The target was the putative type II restriction enzyme MjaVIP from Methanocaldococcus jannaschii.

Target sequence: MLHFGGFIMEINHISKILEKEREEYIRNKVEEYLKQGFSKDDAVNKANQSWRTYIGHRIQDVIYNLLKKFLKDSGLKVTTDKALNNRNLPEELDKVKRLIAINYGEYLFLPDADVIVYKVENNDIKIIAIISVKNSFRERRFETTYWKLKLKESPVTSHIKVFLATPDKDNEISYKCPNGKPKKMRIILEYELDGIYFLKEDFEETEKAKHFGKIVEDIIEISKKL

Starting minibinder sequence: SEEEKKIMELMDKAYELLRKARELLEEAEELAKKGDYEEAIKKLEEAVELLKEAVKLLEEALKIAKELGNERLAYMAQWFLFYADWLLEHVKELIERIKKELEE

Computed backbone of the complex, before any changes:
Amino acid sequence: MLHFGGFIMEINHISKILEKEREEYIRNKVEEYLKQGFSKDDAVNKANQSWRTYIGHRIQDVIYNLLKKFLKDSGLKVTTDKALNNRNLPEELDKVKRLIAINYGEYLFLPDADVIVYKVENNDIKIIAIISVKNSFRERRFETTYWKLKLKESPVTSHIKVFLATPDKDNEISYKCPNGKPKKMRIILEYELDGIYFLKEDFEETEKAKHFGKIVEDIIEISKKL
Amino acid sequence: SEEEKKIMELMDKAYELLRKARELLEEAEELAKKGDYEEAIKKLEEAVELLKEAVKLLEEALKIAKELGNERLAYMAQWFLFYADWLLEHVKELIERIKKELEE
């Protein structure tokens, strides 16, 4: 009998493989910062910060490539914040960038949306969802909810679904407190966001908090309603 | 149906190849930690061959599932194919990194 539960294990395995790079990455970065004249303590702190950025980008690349492959047959397109920050944007991506931009008076700012899903219909672009990728919640724990709230302020962007994708390596939102109540951060994220998708096997599942494998079906269903 | 049985057989065989490739990867990582780079490379090259076969089987399973219109089986085959492709590229990159260590 085929073991479809292995699908969950395969996603968890990718995350575990990437985490194995940590020790060598940090060692190399500490050496690099020491050569730049930083103290040992500063070099270690900077290396750890650099790792968090690096691993986040690696996970983002996996999610981007996965969604691009799975959504292609549904007529959905996928891009990234990195692609939208290029100087020479194709007209289609320039429109995507403008459609997700947040208005601060005379200035427009791009939200911190790691992966963006959109469709093109009759020369119009409709943004379906943005996915924020978080490995840890220590420094910017509510950044994703801030962007959801800003998008809700305008009728042009209020339809955009905001998802969080996370391995939650430090178990900051995966489990309930010992007293049986969800952690405060989990309560807020789940209330404000349209969904939380875990890149790991074990966590407290709810209607909004799902295994990452469900994200493709959810995005396709949402796109049909818009 | 007979087509669905074929898809499941292809995916079961691919799953076993993926399992064996994961074991080889873990063994190679332990060998590399000990400095046994040449033996680690041999294990990884074996894993590459298993992963290439898994990719071929999963590509066929996906093709049949799409022709049959079985969205559930196509979805599952596509997930395993994504994993197999990703792991194959990862192992190839690891071989190159270990070869650079061996040369230095």

Every structure and binding effect described here was computed rather than measured.

## Trial 1: Y75M

The first substitution, Y75M, left predicted affinity about the same. On binder helix 3, Tyr75 had touched target Val216 and hydrogen-bonded to the backbone of Gly213. Methionine lost that bond but rested against target Phe70 as well as Val216, while contacts formed elsewhere with target Leu2 and Phe4. The extra packing may have offset the loss. The starting design remained the parent.

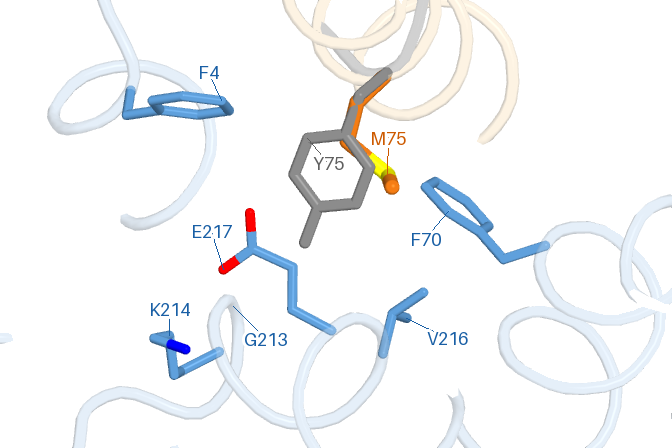
Y75M near target Phe70, Gly213 and Val216, with the old side chain gray, the new one orange and target residues blue. Throughout, dashed lines are the polar contacts of just the one model drawn; the text counts only contacts that most of the models share.

## Trial 2: H90D

With H90D, predicted affinity fell sharply. His90, farther along binder helix 3, had leaned on target Ile17, and the variant had no reliable binding pose. A short, negatively charged side chain was probably a poor cover for that hydrophobic residue.

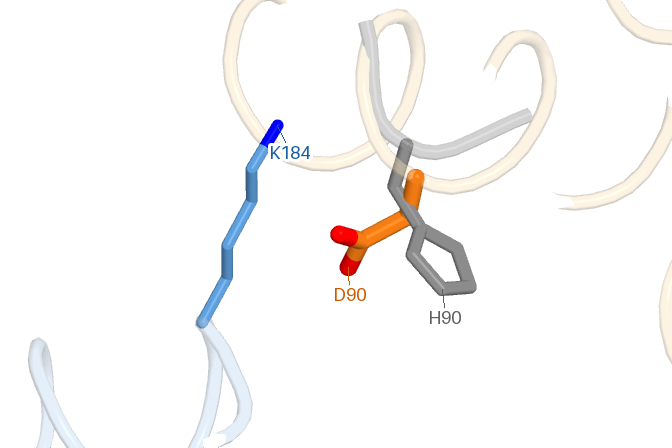
H90D near target Lys184, with the parent overlaid on the variant's pose.

## Trial 3: L25T

L25T also brought a large fall in predicted affinity. Leu25, on binder helix 1, had only grazed target Ile17, yet the threonine variant could not be placed with confidence. So slight a contact hardly explained the result, though threonine's lower helix propensity may have contributed.

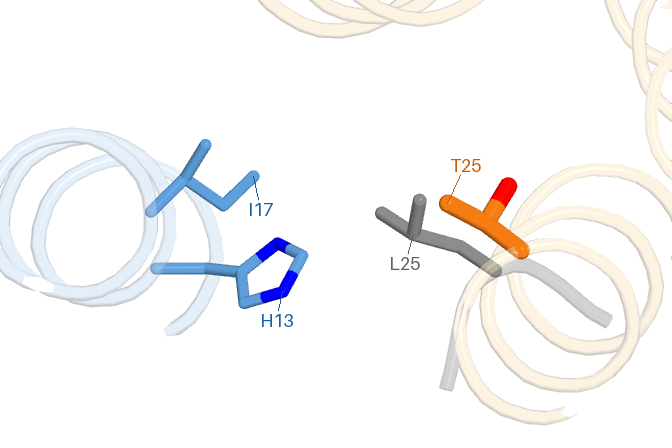
L25T beside target His13 and Ile17.

## Trial 4: H90Y

With H90Y in place, predicted affinity rose. Tyrosine kept histidine's contact with target Ile17 and added a hydrogen bond to target Glu21, which also gained a salt bridge to binder Arg97. A ring tipped with a hydroxyl seemed well suited to a spot where hydrophobic and acidic residues met. This variant became the parent.

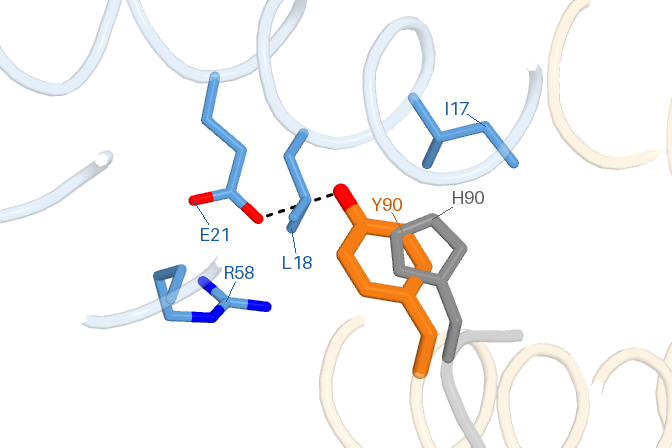
H90Y among target Ile17, Leu18, Glu21 and Arg58.

## Trial 5: W79M

After W79M, predicted affinity fell steeply. Trp79, on binder helix 3, had nestled among target Phe7, Ile11, Leu66, Phe70, Phe212 and Gly213. With methionine, no convincing complex emerged. Although hydrophobic, its slim chain probably could not fill the space occupied by the broad indole ring.

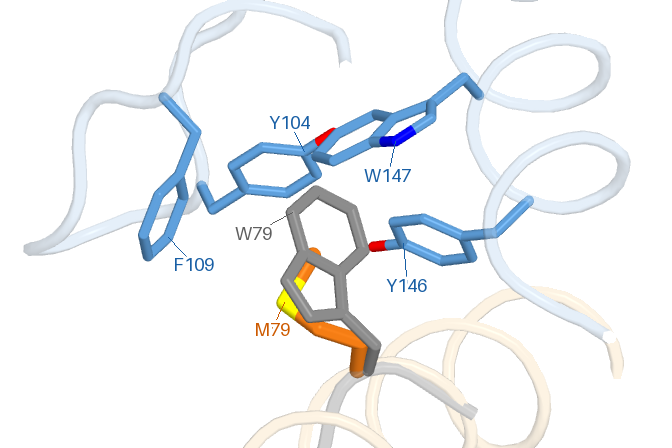
W79M near target Tyr104, Phe109, Tyr146 and Trp147, with the parent overlaid on the variant's pose.

## Trial 6: Y75D

Y75D sent predicted affinity far below the parent's. Binder Tyr75 had lain against target Phe70 and Val216 while bonding to the Gly213 backbone, and aspartate left the pose uncertain. Since methionine had been tolerated, placing a charge on a nonpolar patch was a likelier cause than losing the hydrogen bond.

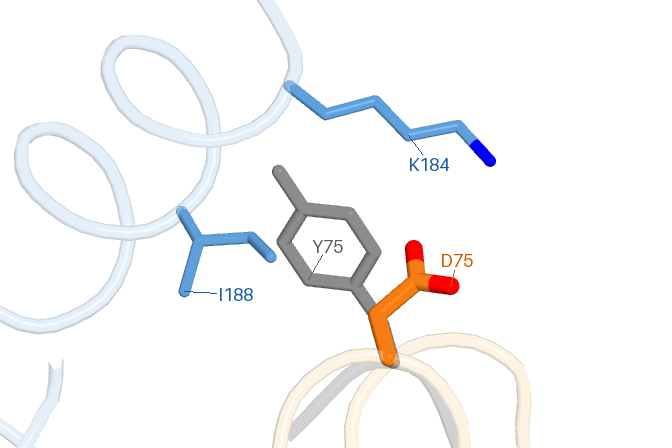
Y75D near target Lys184 and Ile188, with the parent overlaid on the variant's pose.

## Trial 7: D12I+F80V+Y90R

Together, D12I+F80V+Y90R produced a steep fall in predicted affinity. Binder Asp12 had hydrogen-bonded to the backbone of target Leu2, binder Phe80 had covered target Leu2, Phe7 and Glu10, and binder Tyr90 had engaged target Ile17 and Glu21. No dependable pose remained, and with all three sites altered, no single substitution could be blamed.

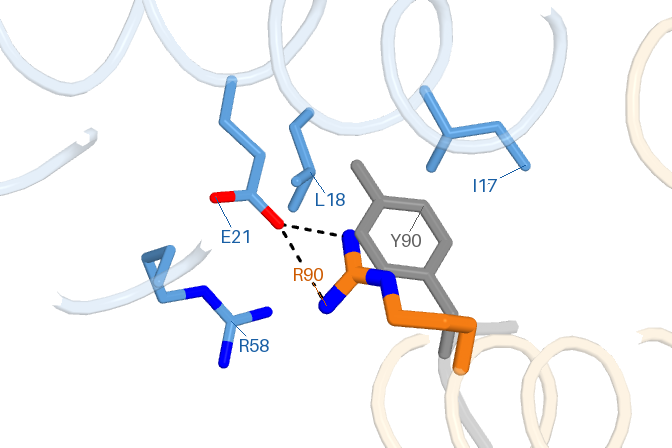
Y90R among target Ile17, Leu18, Glu21 and Arg58.

## Trial 8: M8E+M76L+F80L

With M8E+M76L+F80L, predicted affinity rose. On binder helix 1, Glu8 touched target Met1, whereas the parent's methionine had lacked a steady partner. On helix 3, Leu76 kept the contact with target Phe4 and added Phe7, while Leu80 retained target Phe7 but gave up Leu2 and Glu10. Binder Tyr15 gained packing and a hydrogen bond with that glutamate. The leucines may have fitted better around the target's rings, although none of the three substitutions was tested alone. All three passed into the new parent.

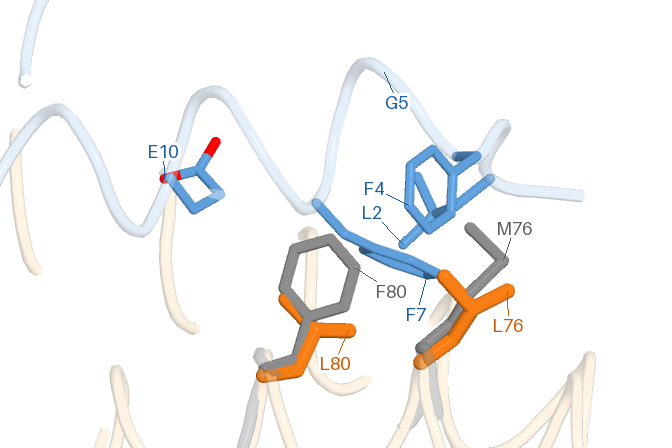
M76L+F80L near target Leu2, Phe4, Phe7 and Glu10.

## Trial 9: Y83T+L87F

Following Y83T+L87F, predicted affinity fell heavily. On binder helix 3, Tyr83 had spanned target Glu10, His13 and Ile14, while Leu87 had just brushed target Ile17. The variant found no trustworthy pose. Threonine may have left a cavity, phenylalanine may have crowded the interface, or both.

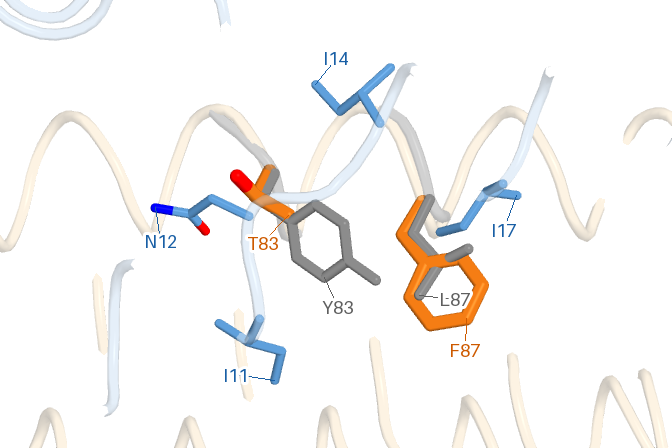
Y83T+L87F near target Ile11, Ile14 and Ile17, with the parent overlaid on the variant's pose.

## Trial 10: R72V+Y83W

Under R72V+Y83W, predicted affinity held roughly steady. Binder Val72 met target Phe4, where arginine had made no lasting contact. Binder Trp83 kept tyrosine's partners, added target Ile11 and Ile17, and hydrogen-bonded to Glu10. However, salt bridges from binder Arg22 and Glu26 to target Glu10 and Lys20, respectively, disappeared, perhaps cancelling the gains. The parent was retained.

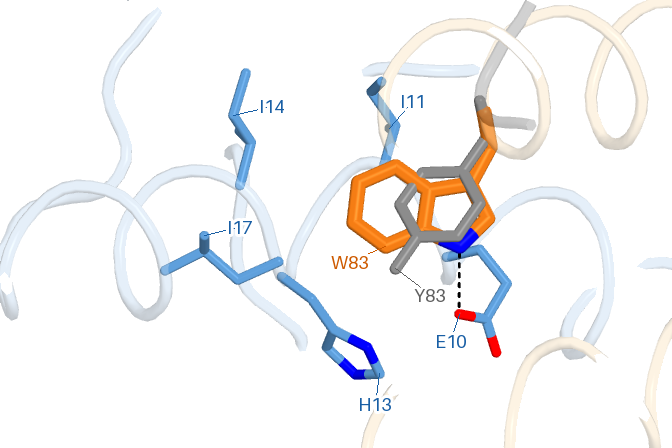
Y83W among target Glu10, Ile11, His13, Ile14 and Ile17.

## Trial 11: D12E+L80F

D12E+L80F led to a large fall in predicted affinity. Binder Asp12 had bonded to the backbone of target Met1; glutamate bonded to that of Leu2 instead and touched both residues. Binder position 80 still contacted target Phe7. The pose shifted, and despite new contacts near the target's N-terminus, binder Tyr75 and Gln78 left target Phe70 and binder Glu26 lost its salt bridge to target Lys20. Those losses plausibly outweighed the gains.

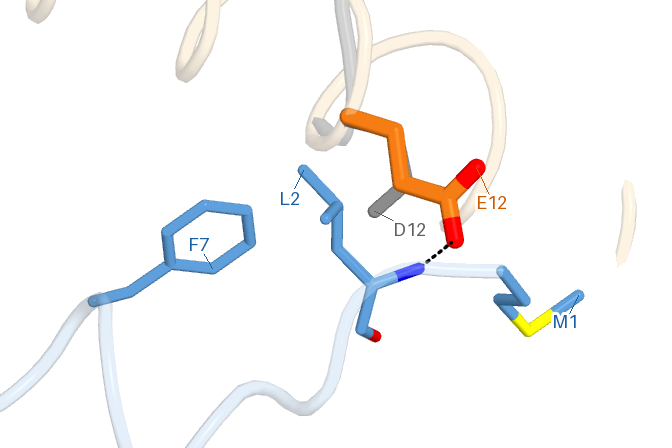
D12E near target Met1, Leu2 and Phe7, with the parent overlaid on the variant's pose.

## Trial 12: D12E

With D12E alone, predicted affinity again fell sharply. Glutamate bonded to the backbones of both target Met1 and Leu2, where aspartate had held only Met1. Yet the binder moved, and its Tyr15 and Arg22 lost hold of target Glu10. One extra methylene apparently improved local contacts at the expense of the wider fit.

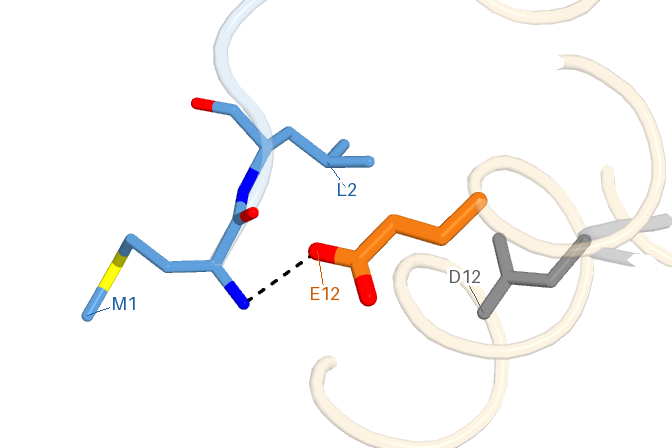
D12E beside target Met1 and Leu2.

## Trial 13: Q78Y+L80F

The pair Q78Y+L80F made predicted affinity fall a long way. Binder Gln78 had rested on target Phe70, and binder Leu80 on target Phe7. With rings at both positions, the binder's placement became unreliable. Crowding was a possible cause, but the two effects were not separated.

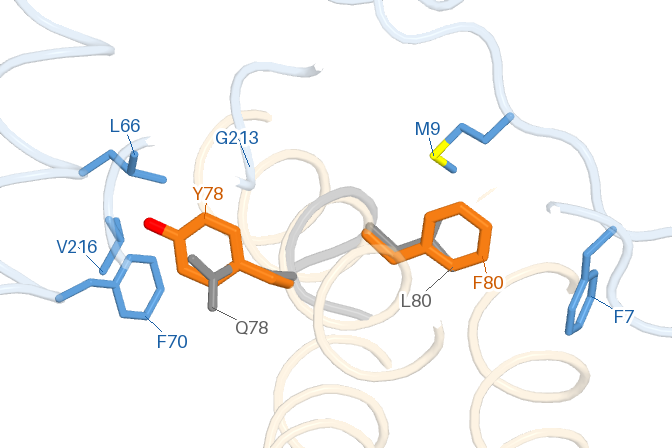
Q78Y+L80F near target Phe7, Leu66 and Phe70, with the parent overlaid on the variant's pose.

## Trial 14: Y83F+E101K

Y83F+E101K brought a large rise in predicted affinity. Binder Phe83 preserved the packing against target Glu10, His13 and Ile14 without tyrosine's hydroxyl. Near the end of binder helix 3, Lys101 formed a salt bridge with target Glu24, whereas glutamate had had no stable partner. Charge reversal may have turned repulsion into attraction, and the less polar ring may have been easier to bury, but their shares were unknown. Both were carried into the new parent.

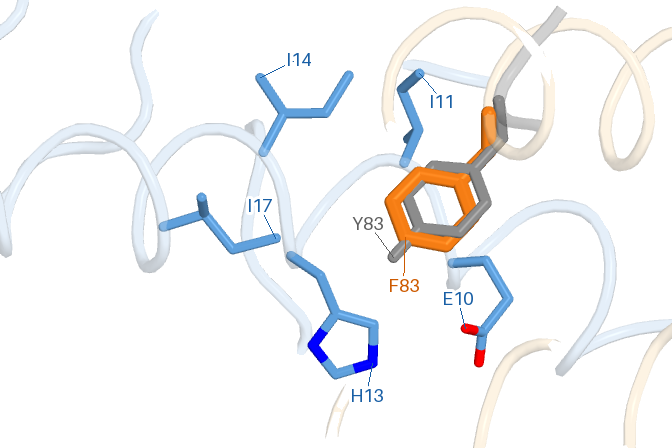
Y83F among target Glu10, His13 and Ile14.

## Trial 15: Y15F

Y15F caused a steep fall in predicted affinity. Tyr15, on binder helix 1, had sat against target His3, Gly6, Phe7 and Glu10, and phenylalanine yielded no credible pose. Packing alone did not explain this, since the ring remained. The hydrogen bond to target Glu10 seen in an earlier parent suggested a polar role for the hydroxyl.

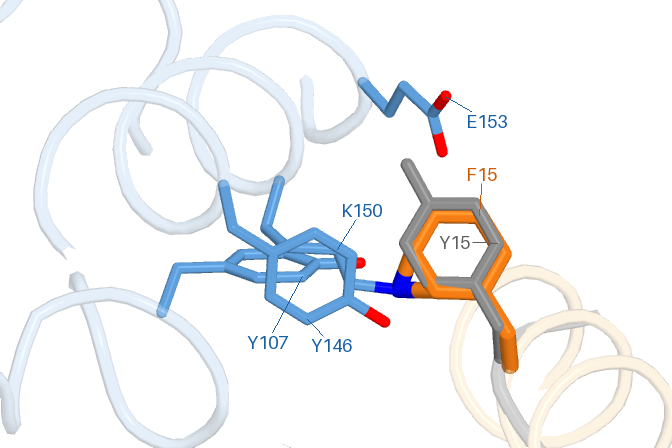
Y15F near target Tyr107, Tyr146, Lys150 and Glu153, with the parent overlaid on the variant's pose.

## The overall best and the target's preferences

The best design came from trial 14 and carried M8E+M76L+F80L+Y83F+H90Y+E101K. Its predicted affinity was far above the start's, and its interface was modelled with confidence.

Final sequence: SEEEKKIEELMDKAYELLRKARELLEEAEELAKKGDYEEAIKKLEEAVELLKEAVKLLEEALKIAKELGNERLAYLAQWLLFFADWLLEYVKELIERIKKKLEE

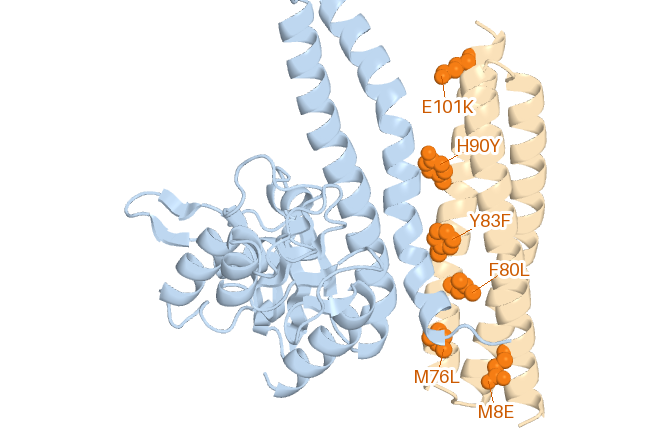
The final complex, with the target pale blue, the binder pale orange and side chains that differ from the start as orange spheres.

The predictions favored an aromatic face on binder helix 3, with Trp79 in the pocket lined by target Ile11, Leu66, Phe70 and Phe212, and binder Phe82, Phe83 and Trp86 covering the adjoining hydrophobic surface. Binder position 75 accepted tyrosine or methionine, position 83 accepted several aromatic rings, and leucines at 76 and 80 featured in the best combination.

Around that core, they favored polar and charged partners: binder Tyr90 and Arg97 for target Glu21, binder Lys101 for target Glu24, binder Arg22 for target Glu10, and binder Glu26 and Glu29 for target Lys20. On binder helix 1, they favored keeping the short Asp12, the hydroxyl-bearing Tyr15 and the nonpolar Leu25. They disfavored aspartate at 75 or 90, a slimmer side chain at 79, and extra contacts at the target's N-terminus that came at the cost of shifting the binder.